Designing a minibinder against a DsrE/DsrF-like protein

The target is a DsrE/DsrF-like family protein from Candidatus Methanofastidiosa.

Target sequence: MNKIAIVAYSGEINNFVDALETALEKVHKGEEVKLIIEGEATHCIKDILNSNSPYRFLYNEIKNSGIIDCICETCSKHNGLDTFAKVEGFQLRGESYGHPSLINYSRNEYELVFY

Starting minibinder: TRIKMRFHRRRRTDDGRVRDVDISITPDEDEFEDAAGRISDRFDGDVPETYTWTPFAVALFALLAFDDDGDDDYEELVRAFVEDRLDYQERERA

Computed backbone of the complex, before any changes:
């Protein structure tokens, strides 16, 4: 079974959507997927929810799948999104210089895939 | 111990086609930490303290810069990633 940790780091909505679509496809195939939201991608969920975005359905399926492992603590605070992230129920992680530790995913046999 | 890392980007080629670009690297943990530390020093004091790429984005740059396979897709991805981030920081500092 493939174990994949998808790191969404781009603030471009099309890259974020590509990451979500790929994650959902792999979940539907029964693969083990974790999604980590980093960098400028921390804006993207709020942008989807604050607009009449066609991507709301996609986001809702991703959230209901339970695969969003964490959101970067420092990035969220920098972008003014830390309260929003807590309200959405995201785990804020920053154990590696304010960012989620990517080495821990590798030590748990995840392949890291960056979008 | 080695880290499996894969980078995905969509790229428009010179002939107008859109292709998925996937670049894989497998640095060891020491290479990853060394790369992160070196570029962390480059941005120290020049980046808002609450938003730092340092262990993450700089590790991407440093690992790709130490990969000597010479693939043009590697170089283009690294350049685009680093230039986008540096250009943003230069605008913040101006």
């Amino acid at each position: 079974m493939n174990k994949i940790a998808i790191v969404a780091y781009s603030g471009e909505i099309n890259n974020f959507v590509d990451a979500l679509e790929t994650a959902l496809e792999k979940v539907h195939k029964g693969e083990e997927v974790k999604l980590i939201i980093e960098g400028e991608a921390t804006h993207c969920i709020k942008d989807i929810l604050n607009s009449n975005s066609p991507y709301r359905f996609l986001y809702n399926e991703i959230k209901n799948s339970g695969i969003i492992d964490c959101i970067c603590e420092t990035c969220s605070k920098h972008n003014g999104l830390d309260t929003f992230a807590k309200v959405e129920g995201f785990q804020l992680r920053g154990e590696s210089y304010g960012h989620p530790s990517l080495i821990n995913y590798s030590r748990n046999e995840y392949e890291l895939v960056f979008y | 111990t080695r880290i499996k890392m894969r980078f995905h980007r969509r790229r428009r080629t010179d002939d107008g086609r859109v292709r998925d670009v996937d670049i894989s690297i497998t640095p060891d943990e020491d290479e990853f930490e060394d790369a992160a530390g070196r570029i962390s020093d480059r941005f120290d004091g020049d980046v808002p303290e609450t938003y730092t790429w340092t262990p993450f984005a700089v590790a991407l740059f440093a690992l790709l810069a130490f990969d000597d396979d010479g693939d043009d897709d590697y170089e283009e991805l690294v350049r685009a990633f680093v230039e986008d981030r540096l250009d943003y920081q230069e605008r913040e500092r101006a």

Every structure and outcome here was computed, and none was measured in an experiment.

1. The first mutant, E29N/E33Q, replaced two glutamates in the binder's first helix. Both lay against the target's Ile103, and Glu29 also formed a salt bridge with its Arg107. The mutant ranked lower than the starting design, which stayed the running best. No reliable binding arrangement emerged, so the cause is uncertain, though swapping two acids for amides may have weakened the attraction to this positively charged spot.

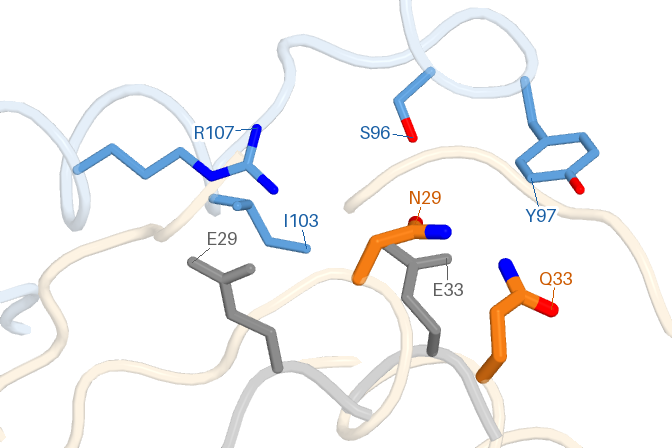
E29N/E33Q laid onto the earlier pose near target Ser96, Tyr97, Ile103 and Arg107, with old side chains gray, new ones orange and target residues blue. Each close-up shows one of several predicted models, with close polar atoms joined by dashes; the description keeps to bonds found in a majority of the models.

2. Next came K4R/Y51G/P55D. Binder Lys4 rested against target Glu111 and made a backbone hydrogen bond to Leu112, Pro55 touched target His99, and Tyr51 had no consistent partner. The predicted effect was negative, and the mutant could not be placed with confidence. Glycine and aspartate both tend to destabilize helices, so the binder's second helix may have suffered.

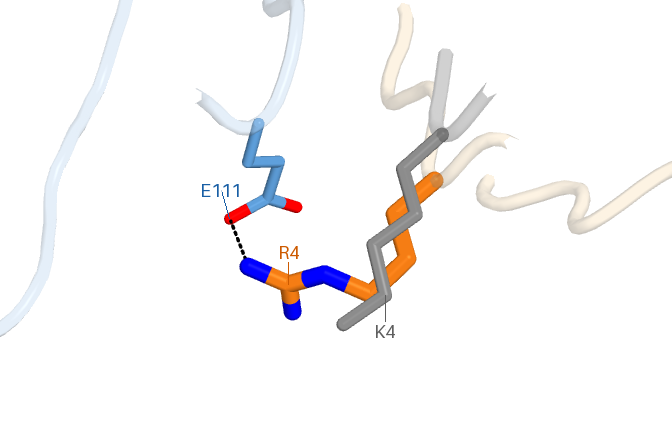
K4R beside target Glu111.

3. F7M/F32H/T50Y changed binder Phe7, which met target Phe114, Phe32, which met target Ile103, and Thr50, which had no stable contact. This combination also ranked lower and gave no trustworthy pose. Histidine is plausibly too polar for the greasy surface around Ile103, but the three substitutions cannot be separated.

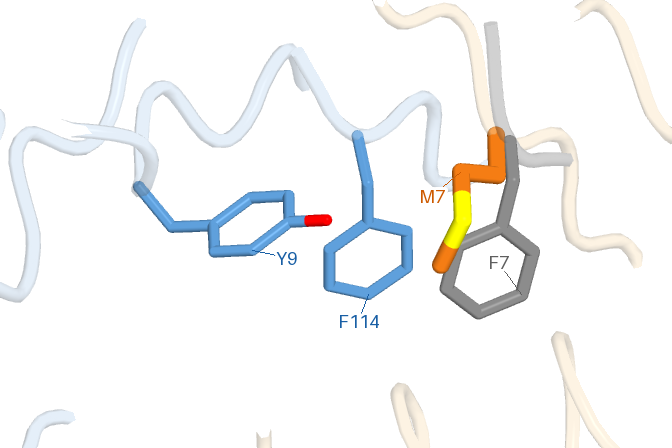
F7M with target Tyr9 and Phe114.

4. In R6I/E29W/F56M, the binder gave up two salt-bridging residues, Arg6 (paired with target Glu111) and Glu29 (with target Arg107), along with Phe56, which touched target Tyr9, Leu102 and Phe114. The mutant was predicted to be neutral and was not carried forward. In a shifted pose, Ile6 lay against Glu111 and Val113 and kept the backbone hydrogen bonds from its strand to Leu112 and Phe114. Trp29 covered Leu102 and Ile103, while Met56 retained Leu102 and Phe114. Nonpolar contact may have made up for the lost charge pairs, suggesting that neither was indispensable.

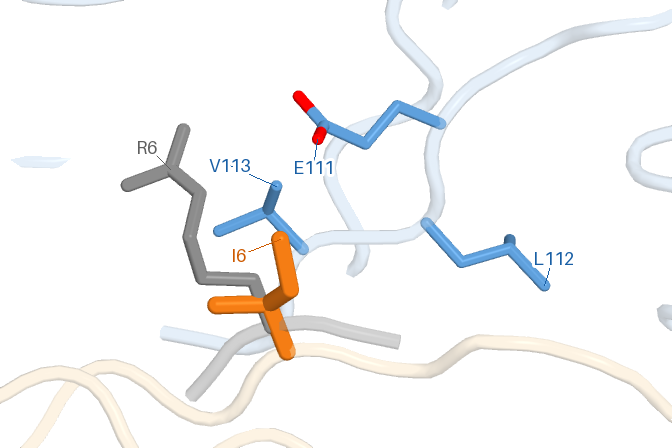
R6I next to target Glu111, Leu112 and Val113.

5. I3V/Y51H/Y88E altered binder Ile3, which touched target Ser106, Tyr51, which had no regular partner, and Tyr88, which only grazed target His78. Predicted affinity was higher, and this mutant became the running best. The pose moved, Val3 stayed against Ser106, and Glu88 made no lasting contact. His51 now leaned on His78 and hydrogen bonded to it. A compact ring able to donate or accept a hydrogen bond is a plausible source of the gain, although it was never tested alone.

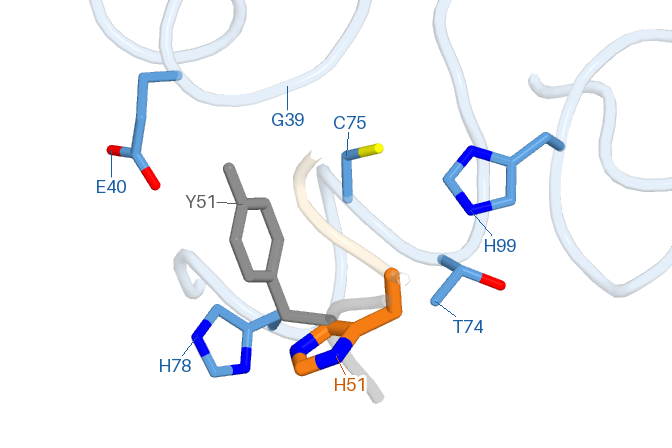
Y51H among target Gly39, Glu40, Thr74, Cys75, His78 and His99.

6. T54R was a single substitution in the binder's second helix, where Thr54 had just brushed target Tyr9. It ranked higher and was kept. Arg54 lay along target Glu40 and formed a salt bridge with it. The gain belongs to this substitution, probably because a long, positive side chain could reach an acid that threonine could not.

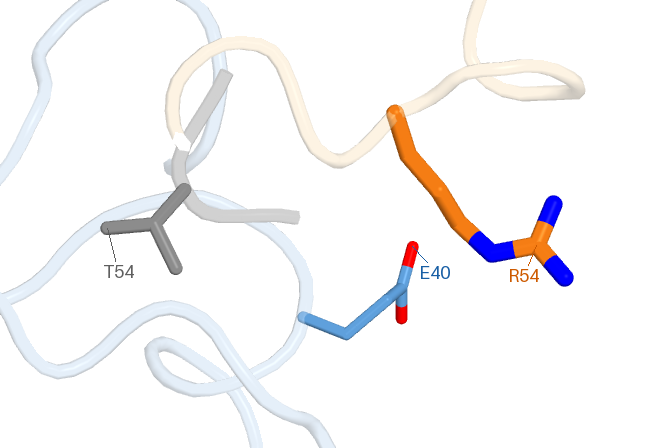
T54R and target Glu40, with the old binder laid onto the new pose.

7. T13D/A36V paired a change at binder Thr13, which had no persistent target contact, with one at Ala36, which sat against target Tyr97. The pair was predicted to be beneficial and joined the running best. Asp13 found no steady partner either, and Val36 still met Tyr97. Valine may cover more of the aromatic ring, but the contacts alone do not explain the improvement.

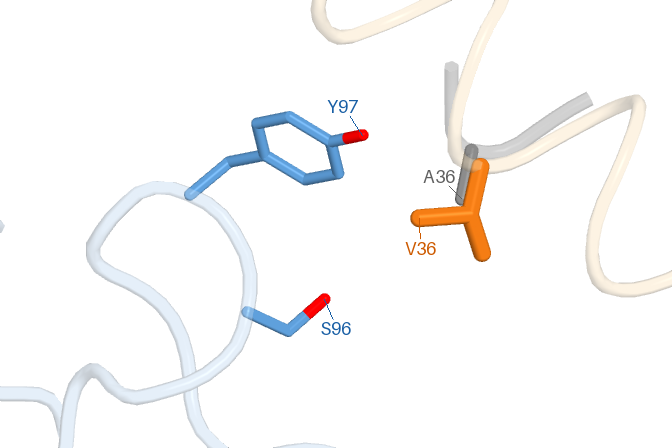
A36V near target Ser96 and Tyr97.

8. K4E/V36E/W53M involved three binder residues at the interface: Lys4 beside target Glu111 and Leu112, Val36 on target Tyr97, and Trp53 against target His78. The mutant ranked lower. The pose shifted, Glu4 lost the backbone hydrogen bond to Leu112, and Met53 left His78 and merely skimmed Tyr9. Glu36 kept Tyr97 and added a hydrogen bond to Ser96, but binder Phe32 lost Leu102 and Leu112. Repulsion between Glu4 and Glu111 and removal of the broad tryptophan ring are both likely costs.

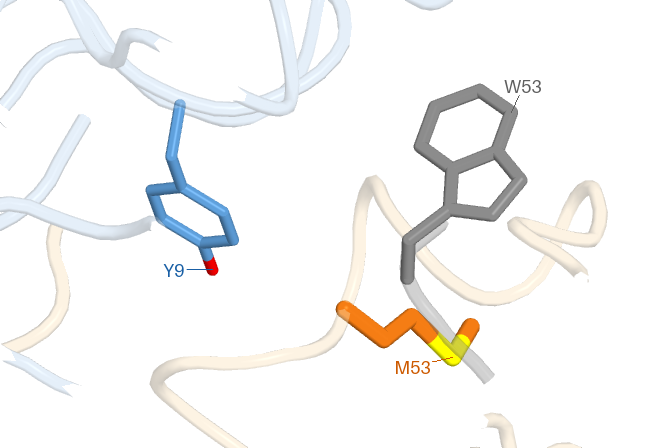
W53M and target Tyr9, with the old binder laid onto the new pose.

9. R6K/F32V shortened two binder side chains. Arg6 had touched target Val113 and both lain against and salt-bridged Glu111, while Phe32 had spanned target Leu102, Ile103 and Leu112. Predicted affinity was lower. Lys6 preserved the backbone hydrogen bonds and the Val113 contact but no longer engaged Glu111, and Val32 reached only Ile103. Positive charge alone apparently could not reproduce arginine's fit, and valine may have been too small for the hydrophobic patch.

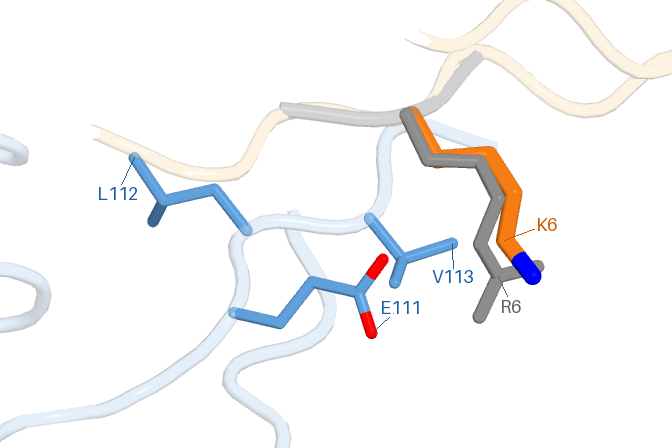
R6K alongside target Glu111, Leu112 and Val113.

10. K4Y/R6Y put tyrosines in place of binder Lys4 and Arg6, the two basic residues contacting target Glu111. The predicted effect was strongly negative. Both positions kept their backbone hydrogen bonds, and Tyr6 still touched Glu111 and Val113, but the salt bridge and position 4's contact with Glu111 were gone. As the pose moved, binder Phe32 lost Leu112 and Phe56 lost His99. Since Ile6 had been tolerated in mutant 4, the likely problem was removing both charges at once or crowding the strand with two rings.

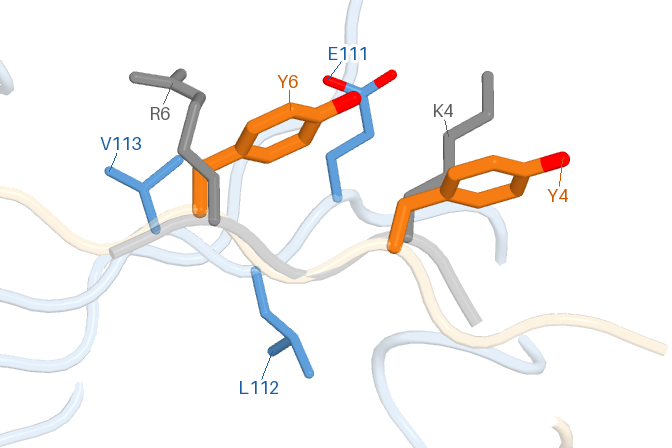
K4Y/R6Y with target Glu111, Leu112 and Val113.

11. E49T/V58W changed binder Glu49, a loop residue resting on target His78, and Val58, a helix residue against target Tyr9. It was predicted to be deleterious. Thr49 and Trp58 each made only marginal contact with those partners, and binder Phe56 lost His99, although Trp53 gained a hydrogen bond to it. Threonine may have been too short, and tryptophan too bulky to settle where valine had.

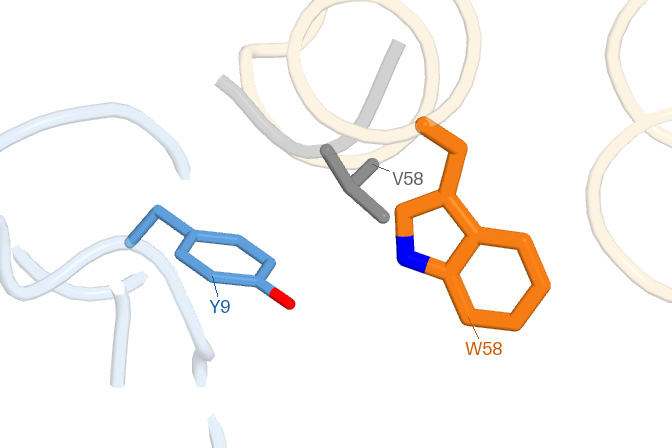
V58W beside target Tyr9.

12. F32Y/A57S added a hydroxyl each to binder Phe32, on the target's Leu102, Ile103 and Leu112, and Ala57, against its Tyr9 and Phe114. The ranking was essentially unchanged, so the running best stood. Tyr32 held only Ile103. Ser57 kept Phe114 and lost Tyr9, but hydrogen bonded to target Glu38, and a salt bridge appeared between binder Arg12 and target Asp18. These polar gains may have balanced the lost hydrophobic contact.

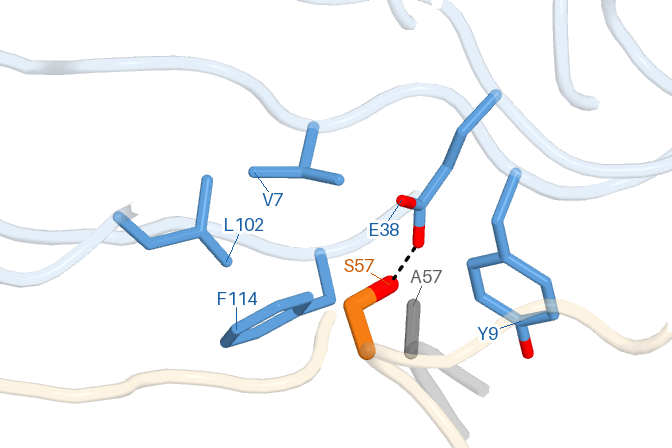
A57S amid target Val7, Tyr9, Glu38, Leu102 and Phe114.

13. R6K/F56I revisited binder Arg6, the partner of target Glu111, together with Phe56, which by now rested on target His99. The mutant ranked lower. Lys6 again failed to engage Glu111, and Ile56 left His99 and scarcely reached Phe114. Binder Phe7 and Val58 also lost Tyr9. The repeat adds suspicion to lysine at position 6, though a branched isoleucine may also have fitted poorly.

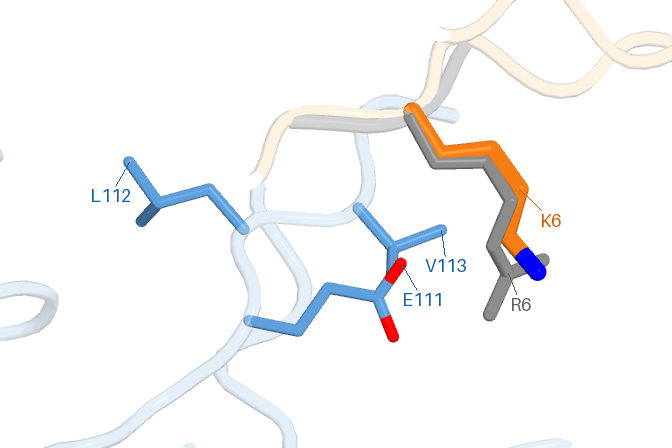
R6K near target Glu111, Leu112 and Val113.

14. E49G/F56L replaced the binder residues touching target His78 and His99, respectively. Here too, predicted affinity was lower. In the altered pose, Gly49 only grazed Thr74 and His78, Leu56 had no stable partner, and binder Ala57 lost both Tyr9 and Phe114. Position 56 may need the reach of phenylalanine or methionine, and position 49 a longer side chain than glycine or threonine offers.

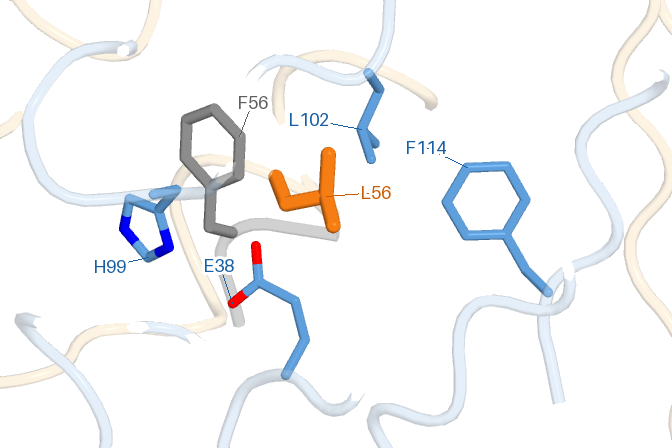
F56L with target Glu38, His99, Leu102 and Phe114.

15. F7W/P48H changed binder Phe7, now lying against target Tyr9, and Pro48, a loop residue without a regular partner. The predicted effect was neutral, and neither substitution was kept. Trp7 stayed on Tyr9 and added a hydrogen bond to it, while His48 made no steady contact. The larger ring seemed to fit, but the extra bond brought no evident benefit.

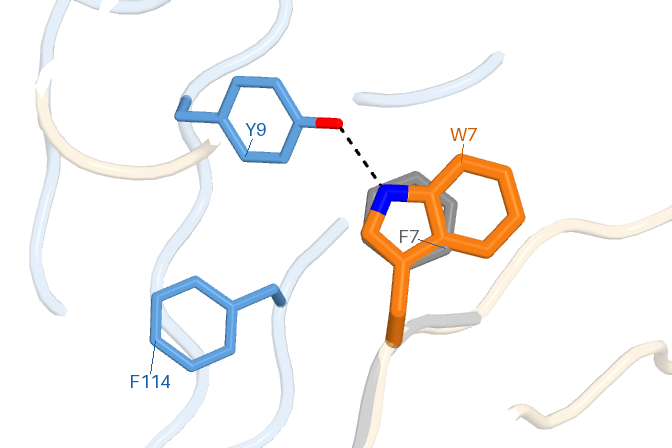
F7W next to target Tyr9 and Phe114.

16. R2T/P55M substituted binder Arg2, which lightly touched target Ser106, and Pro55, which no longer had a consistent target contact. This mutant ranked higher and became the running best. Thr2 remained marginal and Met55 gained no steady partner, so the contacts do not account for the result. One possibility is that methionine, a good helix former, steadied the helix carrying Trp53 and Arg54.

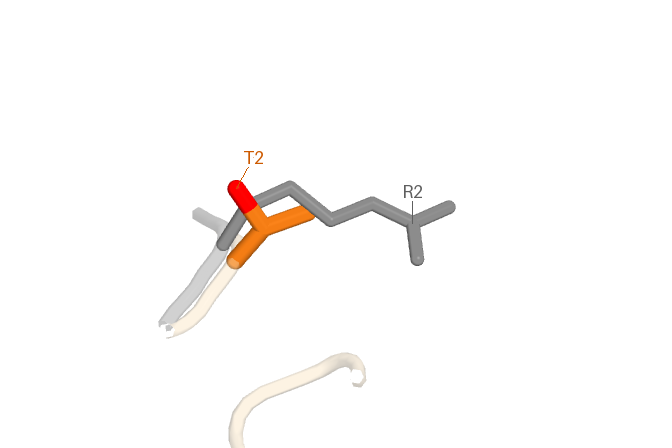
R2T, with no target residue close enough to be drawn.

Mutant 16 was the best overall, ranking far higher than the start with a confidently predicted interface. It carried R2T/I3V/T13D/A36V/Y51H/T54R/P55M/Y88E.

Final sequence: TTVKMRFHRRRRDDDGRVRDVDISITPDEDEFEDAVGRISDRFDGDVPETHTWRMFAVALFALLAFDDDGDDDYEELVRAFVEDRLDEQERERA

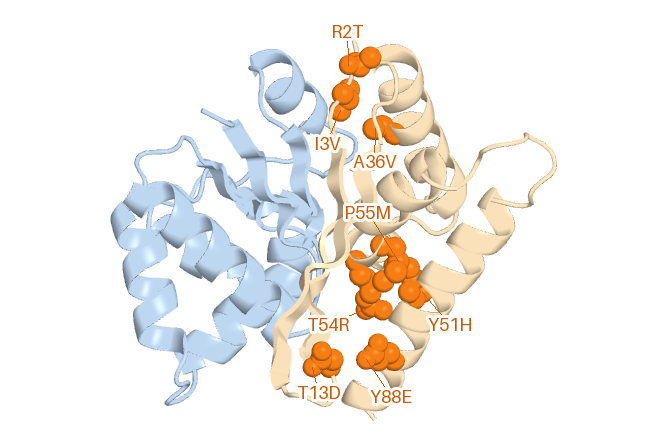
The final complex, with the target pale blue, the binder pale orange and side chains that differ from the start as orange spheres.

The predictions favor a binder whose residues 4 to 8 pair through the backbone with the target strand at Leu112 and Phe114. Lys4 and Arg6 suit the neighboring Glu111, with isoleucine tolerated at 6. Further along, an aromatic residue at 7 and Arg9 meet target Tyr9, and Arg10 pairs with target Asp18. On the first helix, the preference is for a large aromatic at 32 over target Leu102, Ile103 and Leu112, valine at 36 against Tyr97, and Glu29 near Arg107, where tryptophan was also tolerated.

On the second helix, the best-supported choice is arginine at 54, opposite target Glu40. The predictions also favor histidine at 51 and tryptophan at 53 in the His78 region, with Glu49 in the preceding loop, phenylalanine at 56 by His99, and small residues at 57 and 58 against Tyr9. They argue against tyrosines at both 4 and 6 most strongly, and also against an acid at 4, lysine at 6, valine or histidine at 32, shorter residues at 49 or 53, branched aliphatics at 56 and bulk at 58. All of these cautions come from combined substitutions, so each is less certain than the case for Arg54.